Side-chain replacements in a nanobody against Protogenin

The target is an Ig-like domain of human Protogenin: SAFEVQPISTEVHEGGVARFACKISSHPPAVITWEFNRTTLPMTMDRITALPTGVLQIYDVSQRDSGNYRCIAATVAHRRKSMEASLT

The starting nanobody, numbered sequentially along its chain, is: QVQLQESGGGLVQAGGSLRLSCAASGFTDSNYYMGWYRQAPGKEREFVAMINSGGNTLYADSVKGRFTISRDNAKNTVYLQMNSLKPEDTAVYYCARVSVRTGQTDFYWGQGTQVTVSS

Modelled complex:
């Protein structure tokens, strides 16, 4: 696929930190966002950080965070979805 | 109605600085990227810089270290501080906002502001 790095499924104990990574080469560079269970994750949540490098970190994980994550890479012309990765 | 209004363009000598502003009005989205694209005559519009609603930034390789994007939430305005300008930076700079919803990504554009860098 066009993604150089796909998110990978992970297990995290309650209270821990979950981390997913996504990288895609595009010109122009894509705007990276993340979905949880195919719903857009808000970028302003206190526990959730989406870094410019395409890393998603979720602090203080609980059972409510369990589910499927994927990154969305969008440009003016294209929108690409990564593989889904589970958090348990 | 939604609106993006750019300001701060102009003529500057190589090595100089300019600061662009883009004020957003009428938007109700909470998940977005906002920033700048540019287009030189005869070339495709290219990405310059973006800041998301959480404060994370992204830059094109060609401007890293020279341009800085920032945001004033109280004024719904983003700024592009452009330092060490080169003639290659000459272009129309467009403010852009990318609204992100489940399954949908919408791009909005300002009218553009001319930046000309002379030797």
């Amino acid at each position: 696929s066009a993604f150089e790095v796909q998110p990978i499924s992970t297990e995290v104990h309650e209270g821990g930190v979950a981390r997913f990574a996504c990288k895609i080469s595009s010109h122009p560079p894509a705007v990276i966002t993340w979905e949880f269970n195919r719903t857009t994750l808000p970028m302003t949540m206190d526990r959730i950080t989406a870094l410019p490098t395409g890393v998603l970190q979720i602090y203080d994980v609980s059972q409510r965070d369990s589910g499927n994550y994927r990154c969305i890479a969008a440009t003016v012309a294209h929108r690409r979805k990564s593989m889904e990765a589970s958090l348990t | 109605q939604v609106q993006l209004q750019e300001s701060g363009g102009g003529l500057v000598q190589a090595g100089g600085s300019l600061r662009l502003s883009c004020a957003a009005s009428g938007f109700t989205d909470s998940n977005y990227y906002m920033g700048w694209y540019r287009q030189a005559p005869g070339k495709e519009r290219e990405f310059v810089a973006m800041i998301n609603s959480g404060g994370n930034t992204l830059y094109a390789d060609s401007v890293k270290g020279r341009f800085t994007i920032s945001r004033d939430n109280a004024k719904n305005t983003v700024y592009l501080q452009m330092n060490s300008l080169k003639p290659e930076d000459t272009a129309v700079y467009y403010c852009a906002r990318v609204s992100v919803r489940t399954g949908q990504t919408d791009f909005y554009w300002g009218q553009g502001t001319q930046v000309t860098v002379s030797s």

Every structure and binding outcome described here is a computational prediction, not a measurement.

Round 1 makes the replacement G103D in the binder's CDR3, and the result is a large predicted gain. Glycine only grazes target E35 and R79, whereas aspartate forms a salt bridge with target K81, despite lying near the like charge of E35. Elsewhere, binder N52 gains a hydrogen bond to the backbone of target A50, binder N56 meets target L51, and binder R101 loses a backbone hydrogen bond to target T40. The new charge pair may explain the benefit, though these wider shifts could contribute. D103 is carried forward.

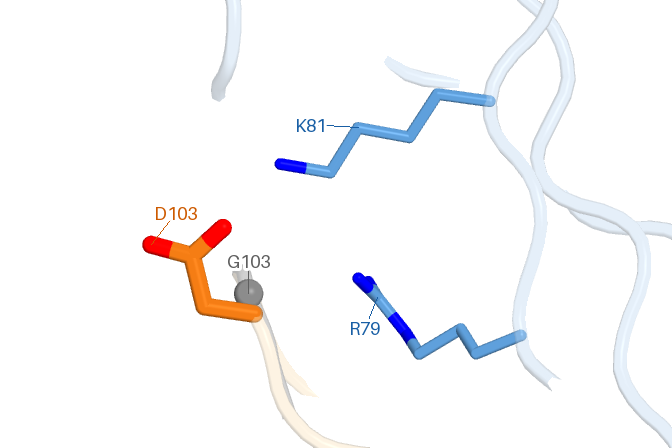
G103D is shown near target R79 and K81, with the old side chain in gray, the new one in orange and target residues in blue. Dashes in these pictures mark polar contacts in a single prediction; the discussion ignores those that don't recur across predictions.

Round 2 adds N56F and T57S in CDR2, a pair computed to be favorable. Binder N56 hydrogen-bonds to the backbone of target A50 and rests against L51 and P52. Phenylalanine gives up that bond but covers target T49 as well, and its ring plausibly suits this largely nonpolar patch. Binder residue 57 hardly reaches target P52 in either form. Both replacements join the best design so far, whose model lacks the salt bridge to target K81.

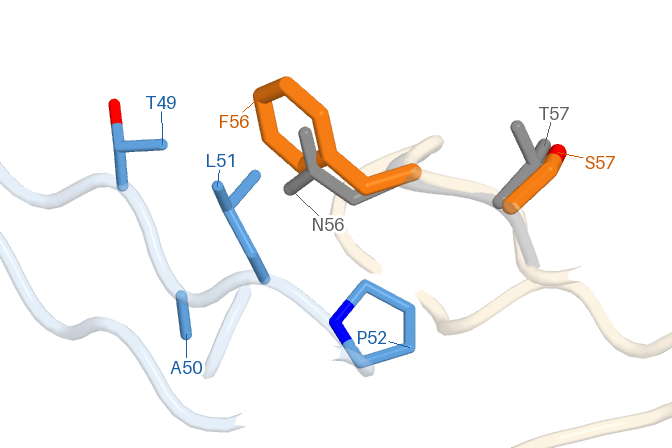
N56F and T57S are shown with target T49, A50, L51 and P52.

Round 3 combines F56Q in CDR2 with T105N in CDR3, for a large predicted loss. Glutamine removes the ring lying on target T49, L51 and P52, while asparagine replaces a threonine that contacts target A74 and hydrogen-bonds to R79. The variant cannot be placed reliably on the target, so its contacts are unknown, and either replacement could be responsible.

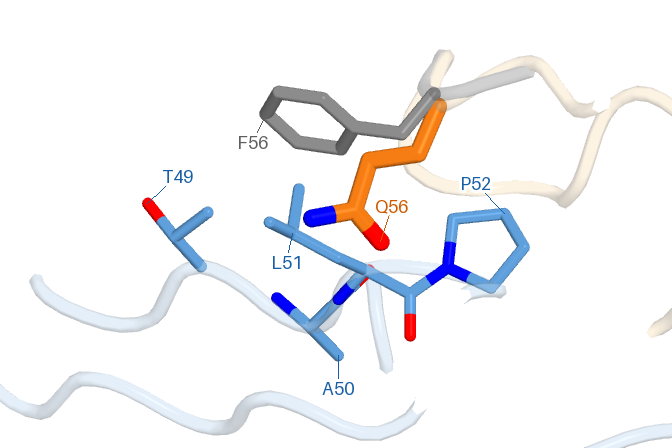
F56Q is overlaid on the earlier design's pose, beside target T49, A50, L51 and P52.

Round 4 tries S57G in CDR2 and V98I in CDR3, leaving predicted binding essentially unchanged. Glycine, like serine, only skims target P52, and isoleucine leans on target V31 just as valine does. The salt bridge between binder D103 and target K81 reappears without a clear net benefit. The pair seems tolerated, but the best design so far keeps S57 and V98.

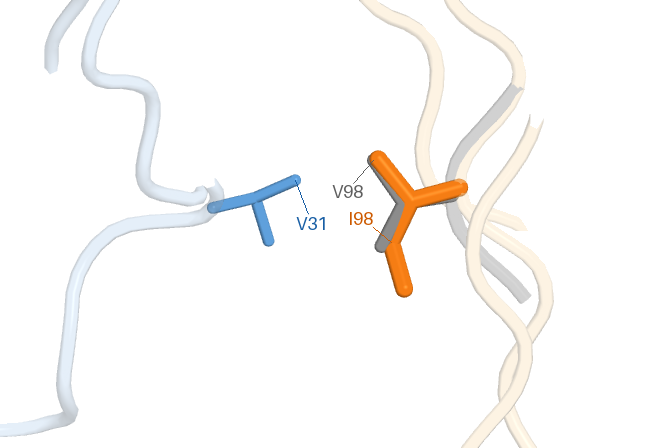
V98I is shown next to target V31.

In round 5, the CDR2 replacement G54Y is computed to be strongly unfavorable. Glycine sits at the margin of target M43 and T44, and the tyrosine variant yields no dependable model of the complex. A reasonable inference is that this part of the loop has too little room for a large aromatic ring.

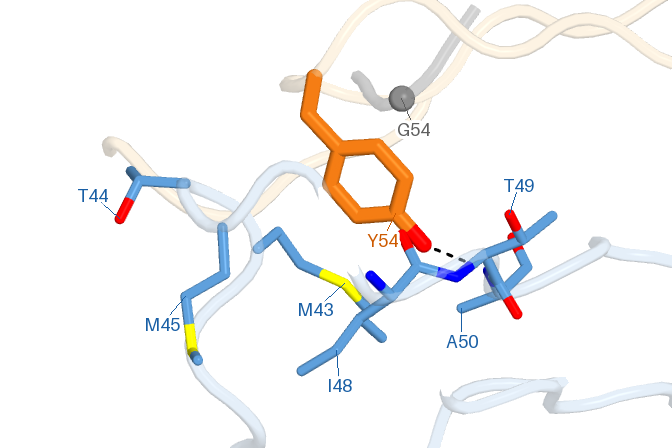
G54Y is shown among target M43, T44, M45, I48, T49 and A50.

Round 6 tests N31I in CDR1 and brings a large predicted loss. Asparagine hydrogen-bonds to the backbone of target M43. Isoleucine instead lies against target T40, P42 and M43, and binder D103 again pairs with target K81. A hydrocarbon side chain cannot satisfy a polar backbone group, and the broader contact apparently fails to repay the missing bond.

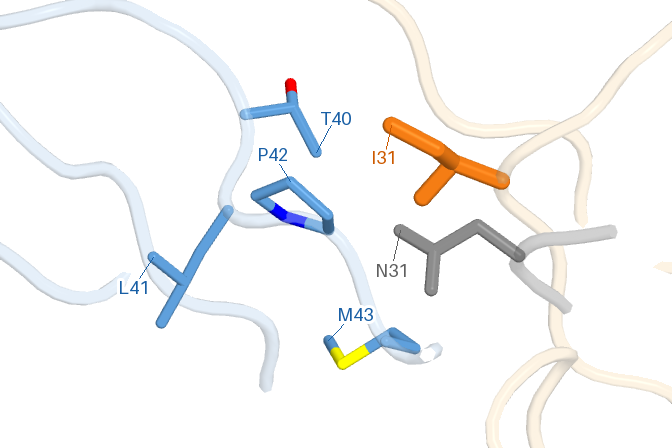
N31I is shown beside target T40, L41, P42 and M43.

Round 7 makes F107Y in CDR3, which is computed to be highly unfavorable. Phenylalanine nestles against target A74, T75 and V76, but with tyrosine the binder's placement becomes uncertain. The two side chains differ by just a hydroxyl, which suggests that the ring's tip has either no spare room or no partner for a polar group.

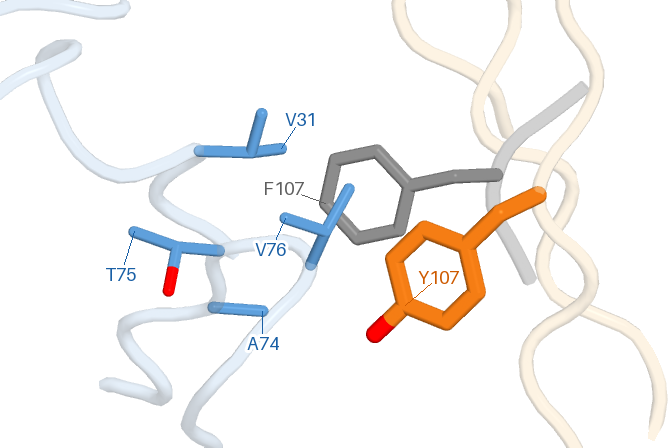
F107Y is overlaid on the earlier design's pose, near target V31, A74, T75 and V76.

Round 8 pairs M50W with F56G, both in CDR2, and the predicted loss is large. Binder M50 only brushes target A30, V31 and P52, whereas tryptophan presses on P29, A30 and V31. Glycine at binder position 56 retains just a trace of the ring's contact with target L51 and P52, although binder N52 now reaches that proline. Added packing in one place does not seem to make up for its removal in another.

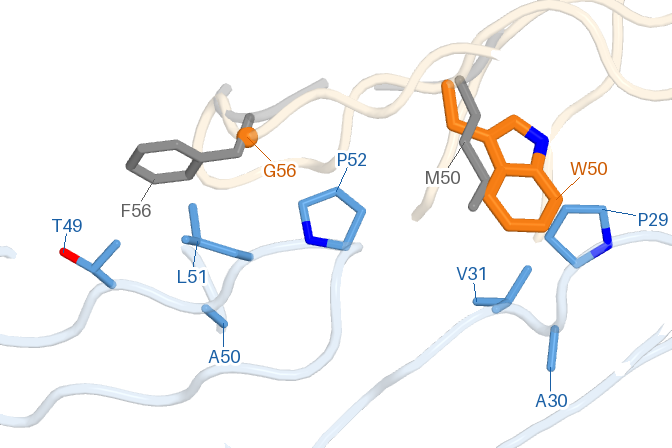
M50W and F56G are shown with target P29 to V31 and T49 to P52.

Round 9 takes F56G alone, and it is computed to be unfavorable. The ring's contacts with target T49, L51 and P52 shrink to a light touch on P52, even as the salt bridge from binder D103 returns. This isolates a contribution from F56, probably through nonpolar packing. Because the loss is smaller than in round 8, M50W appears to have carried its own cost there.

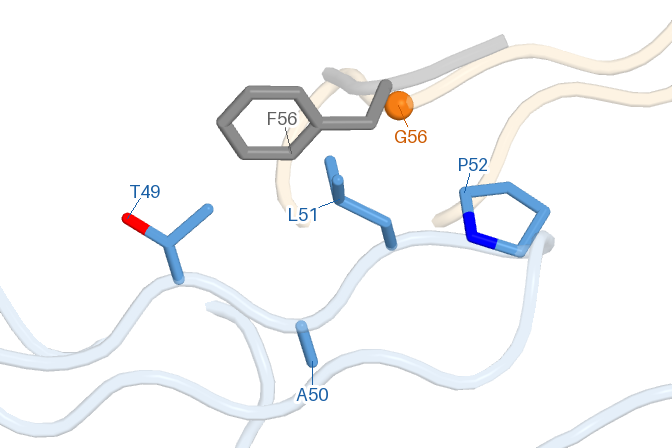
F56G is shown with target T49, A50, L51 and P52.

In round 10, T105V in CDR3 produces a large predicted loss. Threonine touches target A74 and hydrogen-bonds to R79, while the valine variant has no trustworthy bound arrangement. Valine is nearly the same shape, with a methyl in place of the hydroxyl, so the hydrogen bond is probably important. The polar asparagine of round 3 might lack the necessary geometry, but it was not tested alone.

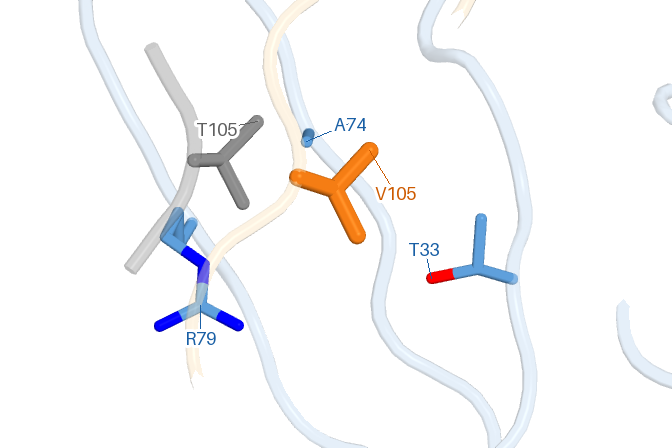
T105V is shown near target T33, A74 and R79.

Round 11 introduces N31F in CDR1 and is computed to be strongly unfavorable. Phenylalanine cannot make asparagine's hydrogen bond to the backbone of target M43, and no reliable complex emerges. Together with N31I, this suggests that the position needs a small polar group more than extra nonpolar surface.

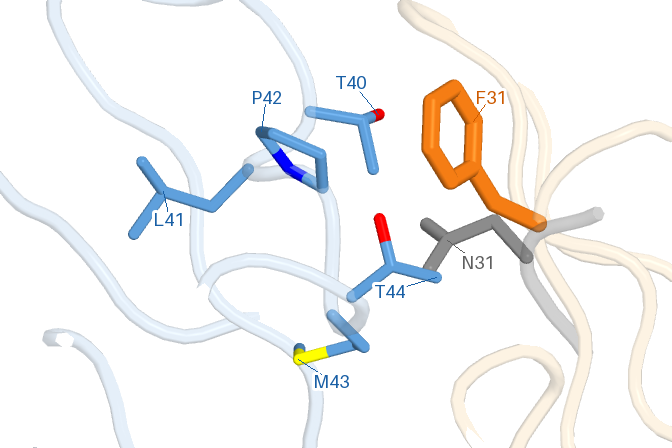
N31F is shown along target T40, L41, P42, M43 and T44.

Round 12 joins Y33M in CDR1 to G54S in CDR2, with a large predicted loss. Binder Y33 spans target V31, I32, M43 and P52 and hydrogen-bonds to the backbone of I32, whereas binder G54 scarcely meets target M43 and T44. The variant's contacts cannot be assigned with confidence. Methionine lacks both the ring and the hydroxyl, making it the likelier cause, though serine cannot be excluded.

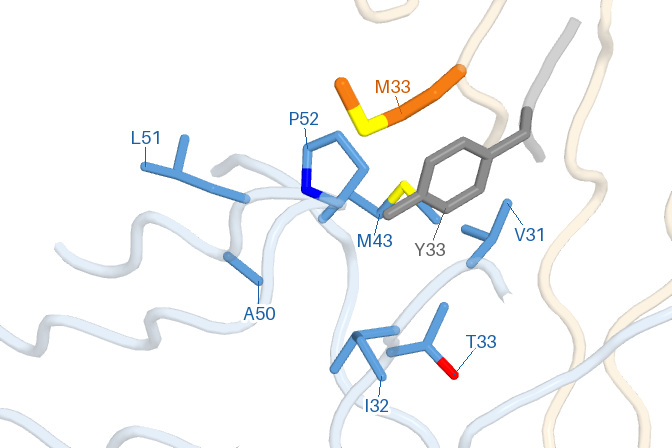
Y33M is shown among target V31, I32, T33, M43, A50, L51 and P52.

Round 13 makes L58D in CDR2 and Q104E in CDR3, which together are computed to be very unfavorable. Leucine rests on target P52; aspartate keeps that contact and adds packing and a hydrogen bond with target T53. Binder residue 104 stays at the fringe of target R79.

The surrounding interface also shifts. Binder Y33 trades packing on target I32 for T33 and L51, and binder G54 gains a backbone hydrogen bond with target M43. Meanwhile, binder F47 loses target P29 and binder F56 loses target L51. A charge beside the nonpolar patch may disturb the fit, but the effects of the two acids cannot be separated.

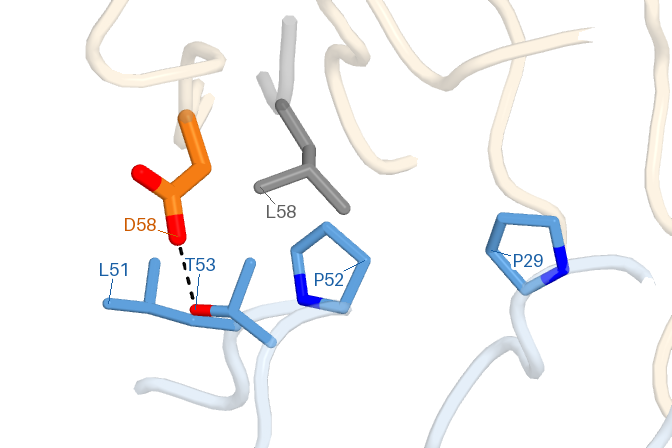
L58D is shown with target P29, L51, P52 and T53.

Round 14 tries S57R in CDR2, and a large predicted loss follows. Arginine, like serine, makes only glancing contact with target P52, and the one addition is the salt bridge between binder D103 and target K81. The contacts do not explain this result.

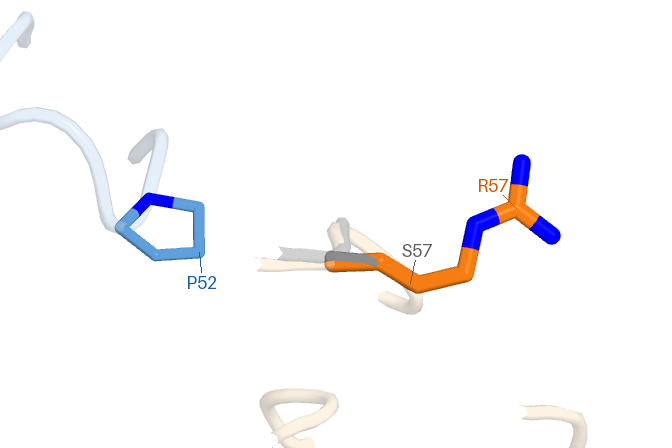
S57R is shown beside target P52.

In round 15, Y33R in CDR1 and Q104D in CDR3 are computed to be strongly unfavorable. Binder Q104 has little contact with target R79, while binder Y33 is closely engaged with target V31, I32, M43 and P52. The variant has no well-defined position on the target. A flexible, charged arginine is probably a poor match for those nonpolar neighbors, although the aspartate may share the cost.

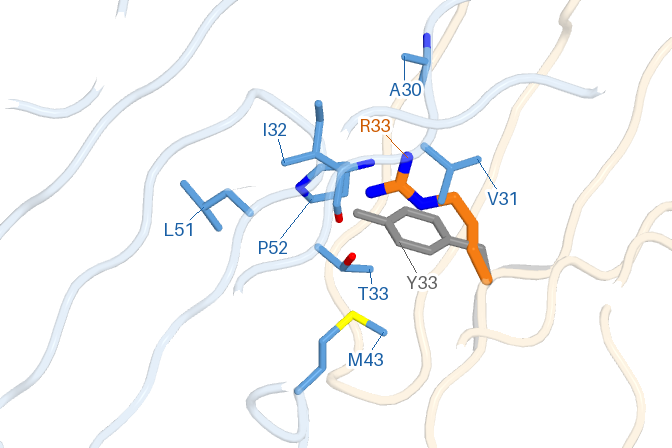
Y33R is overlaid on the earlier design's pose, with target A30 to T33, M43, L51 and P52.

Round 16 combines S53W and S57T in CDR2, giving a large predicted loss. Binder S53 lies just within reach of target M43 and T44, and tryptophan settles against both. However, binder Y33 and N52 then lose their packing on target M43, while binder residue 57 remains peripheral. The bulky indole may win its contact by displacing more useful ones, though it was not tested alone.

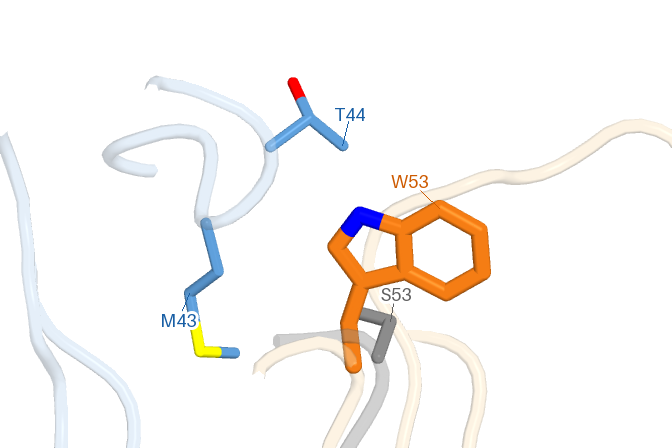
S53W is shown with target M43 and T44.

Round 17 tests N31H in CDR1 with R101F in CDR3, and the combination is computed to be highly unfavorable. Histidine contacts target T40 and P42 but does not reproduce asparagine's bond to the M43 backbone. Binder residue 101 only grazes target T40 and R79 before and after. The missing bond fits the other replacements of binder N31, although removing arginine's charge could also matter.

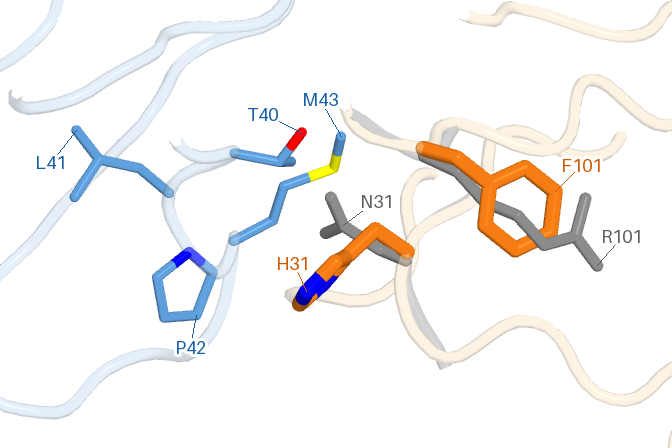
N31H and R101F are shown with target T40, L41, P42 and M43.

Round 18 couples Y33M in CDR1 with L58I in CDR2, and the outcome is a large predicted loss. Tyrosine's ring and its bond to the backbone of target I32 are removed, and the leucine on target P52 becomes a differently branched isomer. No credible bound pose results. Y33M has now fared poorly with different partners, which points to the tyrosine without isolating it.

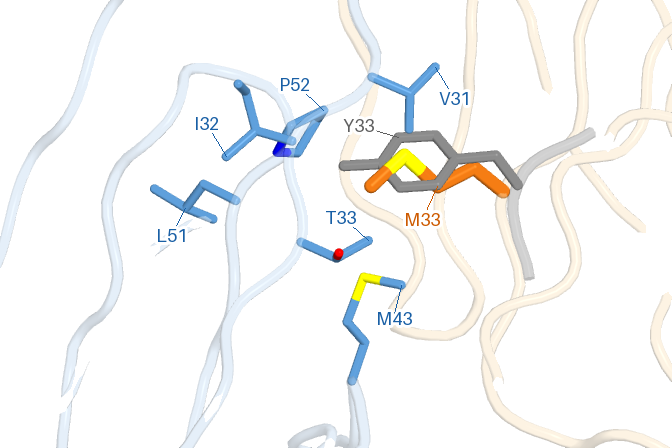
Y33M is shown near target V31, I32, T33, M43, L51 and P52.

Round 19 makes G54A in CDR2, which is computed to be roughly neutral. Where glycine hardly touches target M43 and T44, alanine rests against M43. Set beside G54Y, this suggests that there is room for a methyl group but not for a large ring. With no clear advantage for alanine, G54 is retained.

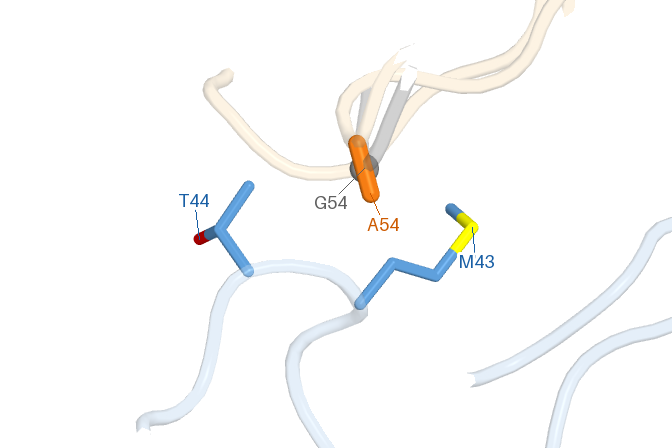
G54A is shown beside target M43 and T44.

The best design overall is that of round 2, carrying N56F, T57S and G103D. It represents a large predicted gain over the start, and its interface is modelled with moderate confidence.

Its sequence is: QVQLQESGGGLVQAGGSLRLSCAASGFTDSNYYMGWYRQAPGKEREFVAMINSGGFSLYADSVKGRFTISRDNAKNTVYLQMNSLKPEDTAVYYCARVSVRTDQTDFYWGQGTQVTVSS

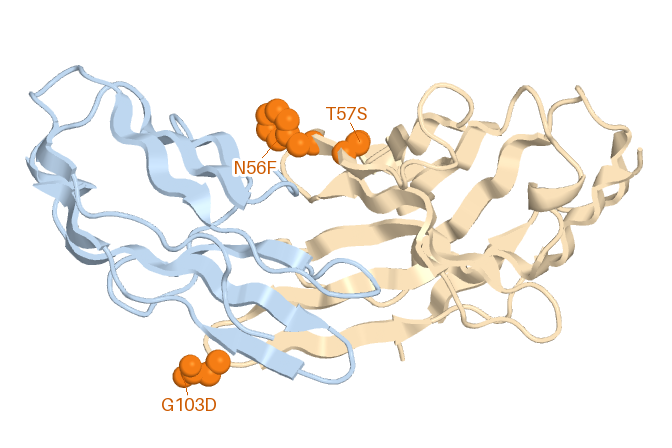
The final complex is shown with the target in pale blue, the binder in pale orange and the side chains that differ from the start as orange spheres.

Against this Protogenin domain, the predictions favor aromatic side chains on the largely nonpolar patches. Binder F56 covers target T49, L51 and P52, and binder F107 covers target A74, T75 and V76. Binder Y33, tested only in paired replacements, bridges target V31, I32, M43 and P52 while bonding to the I32 backbone. Binder Y37, F47, L58, V98 and V100 supply further packing in the model.

The predictions also favor short polar side chains at particular sites: binder N31 for the backbone of target M43, binder T105 for target R79, and binder D103 near target K81, although that salt bridge comes and goes between models. Binder N52 and T102 add hydrogen bonds to target A50 and T40, respectively, but were never varied.

Small changes at binder positions 54, 57 and 98 can be tolerated. The predictions disfavor nonpolar replacements at 31 or 105, a hydroxyl on the ring at 107, removal of the ring at 56, a large ring at 54 and arginine at 57. With less certainty, they also argue against tryptophan at 50 or 53 and acids at 58 or 104. Extra contact brings no predicted benefit in these variants when it comes at the expense of the hydrogen bond from binder N31 or the fit of the existing rings.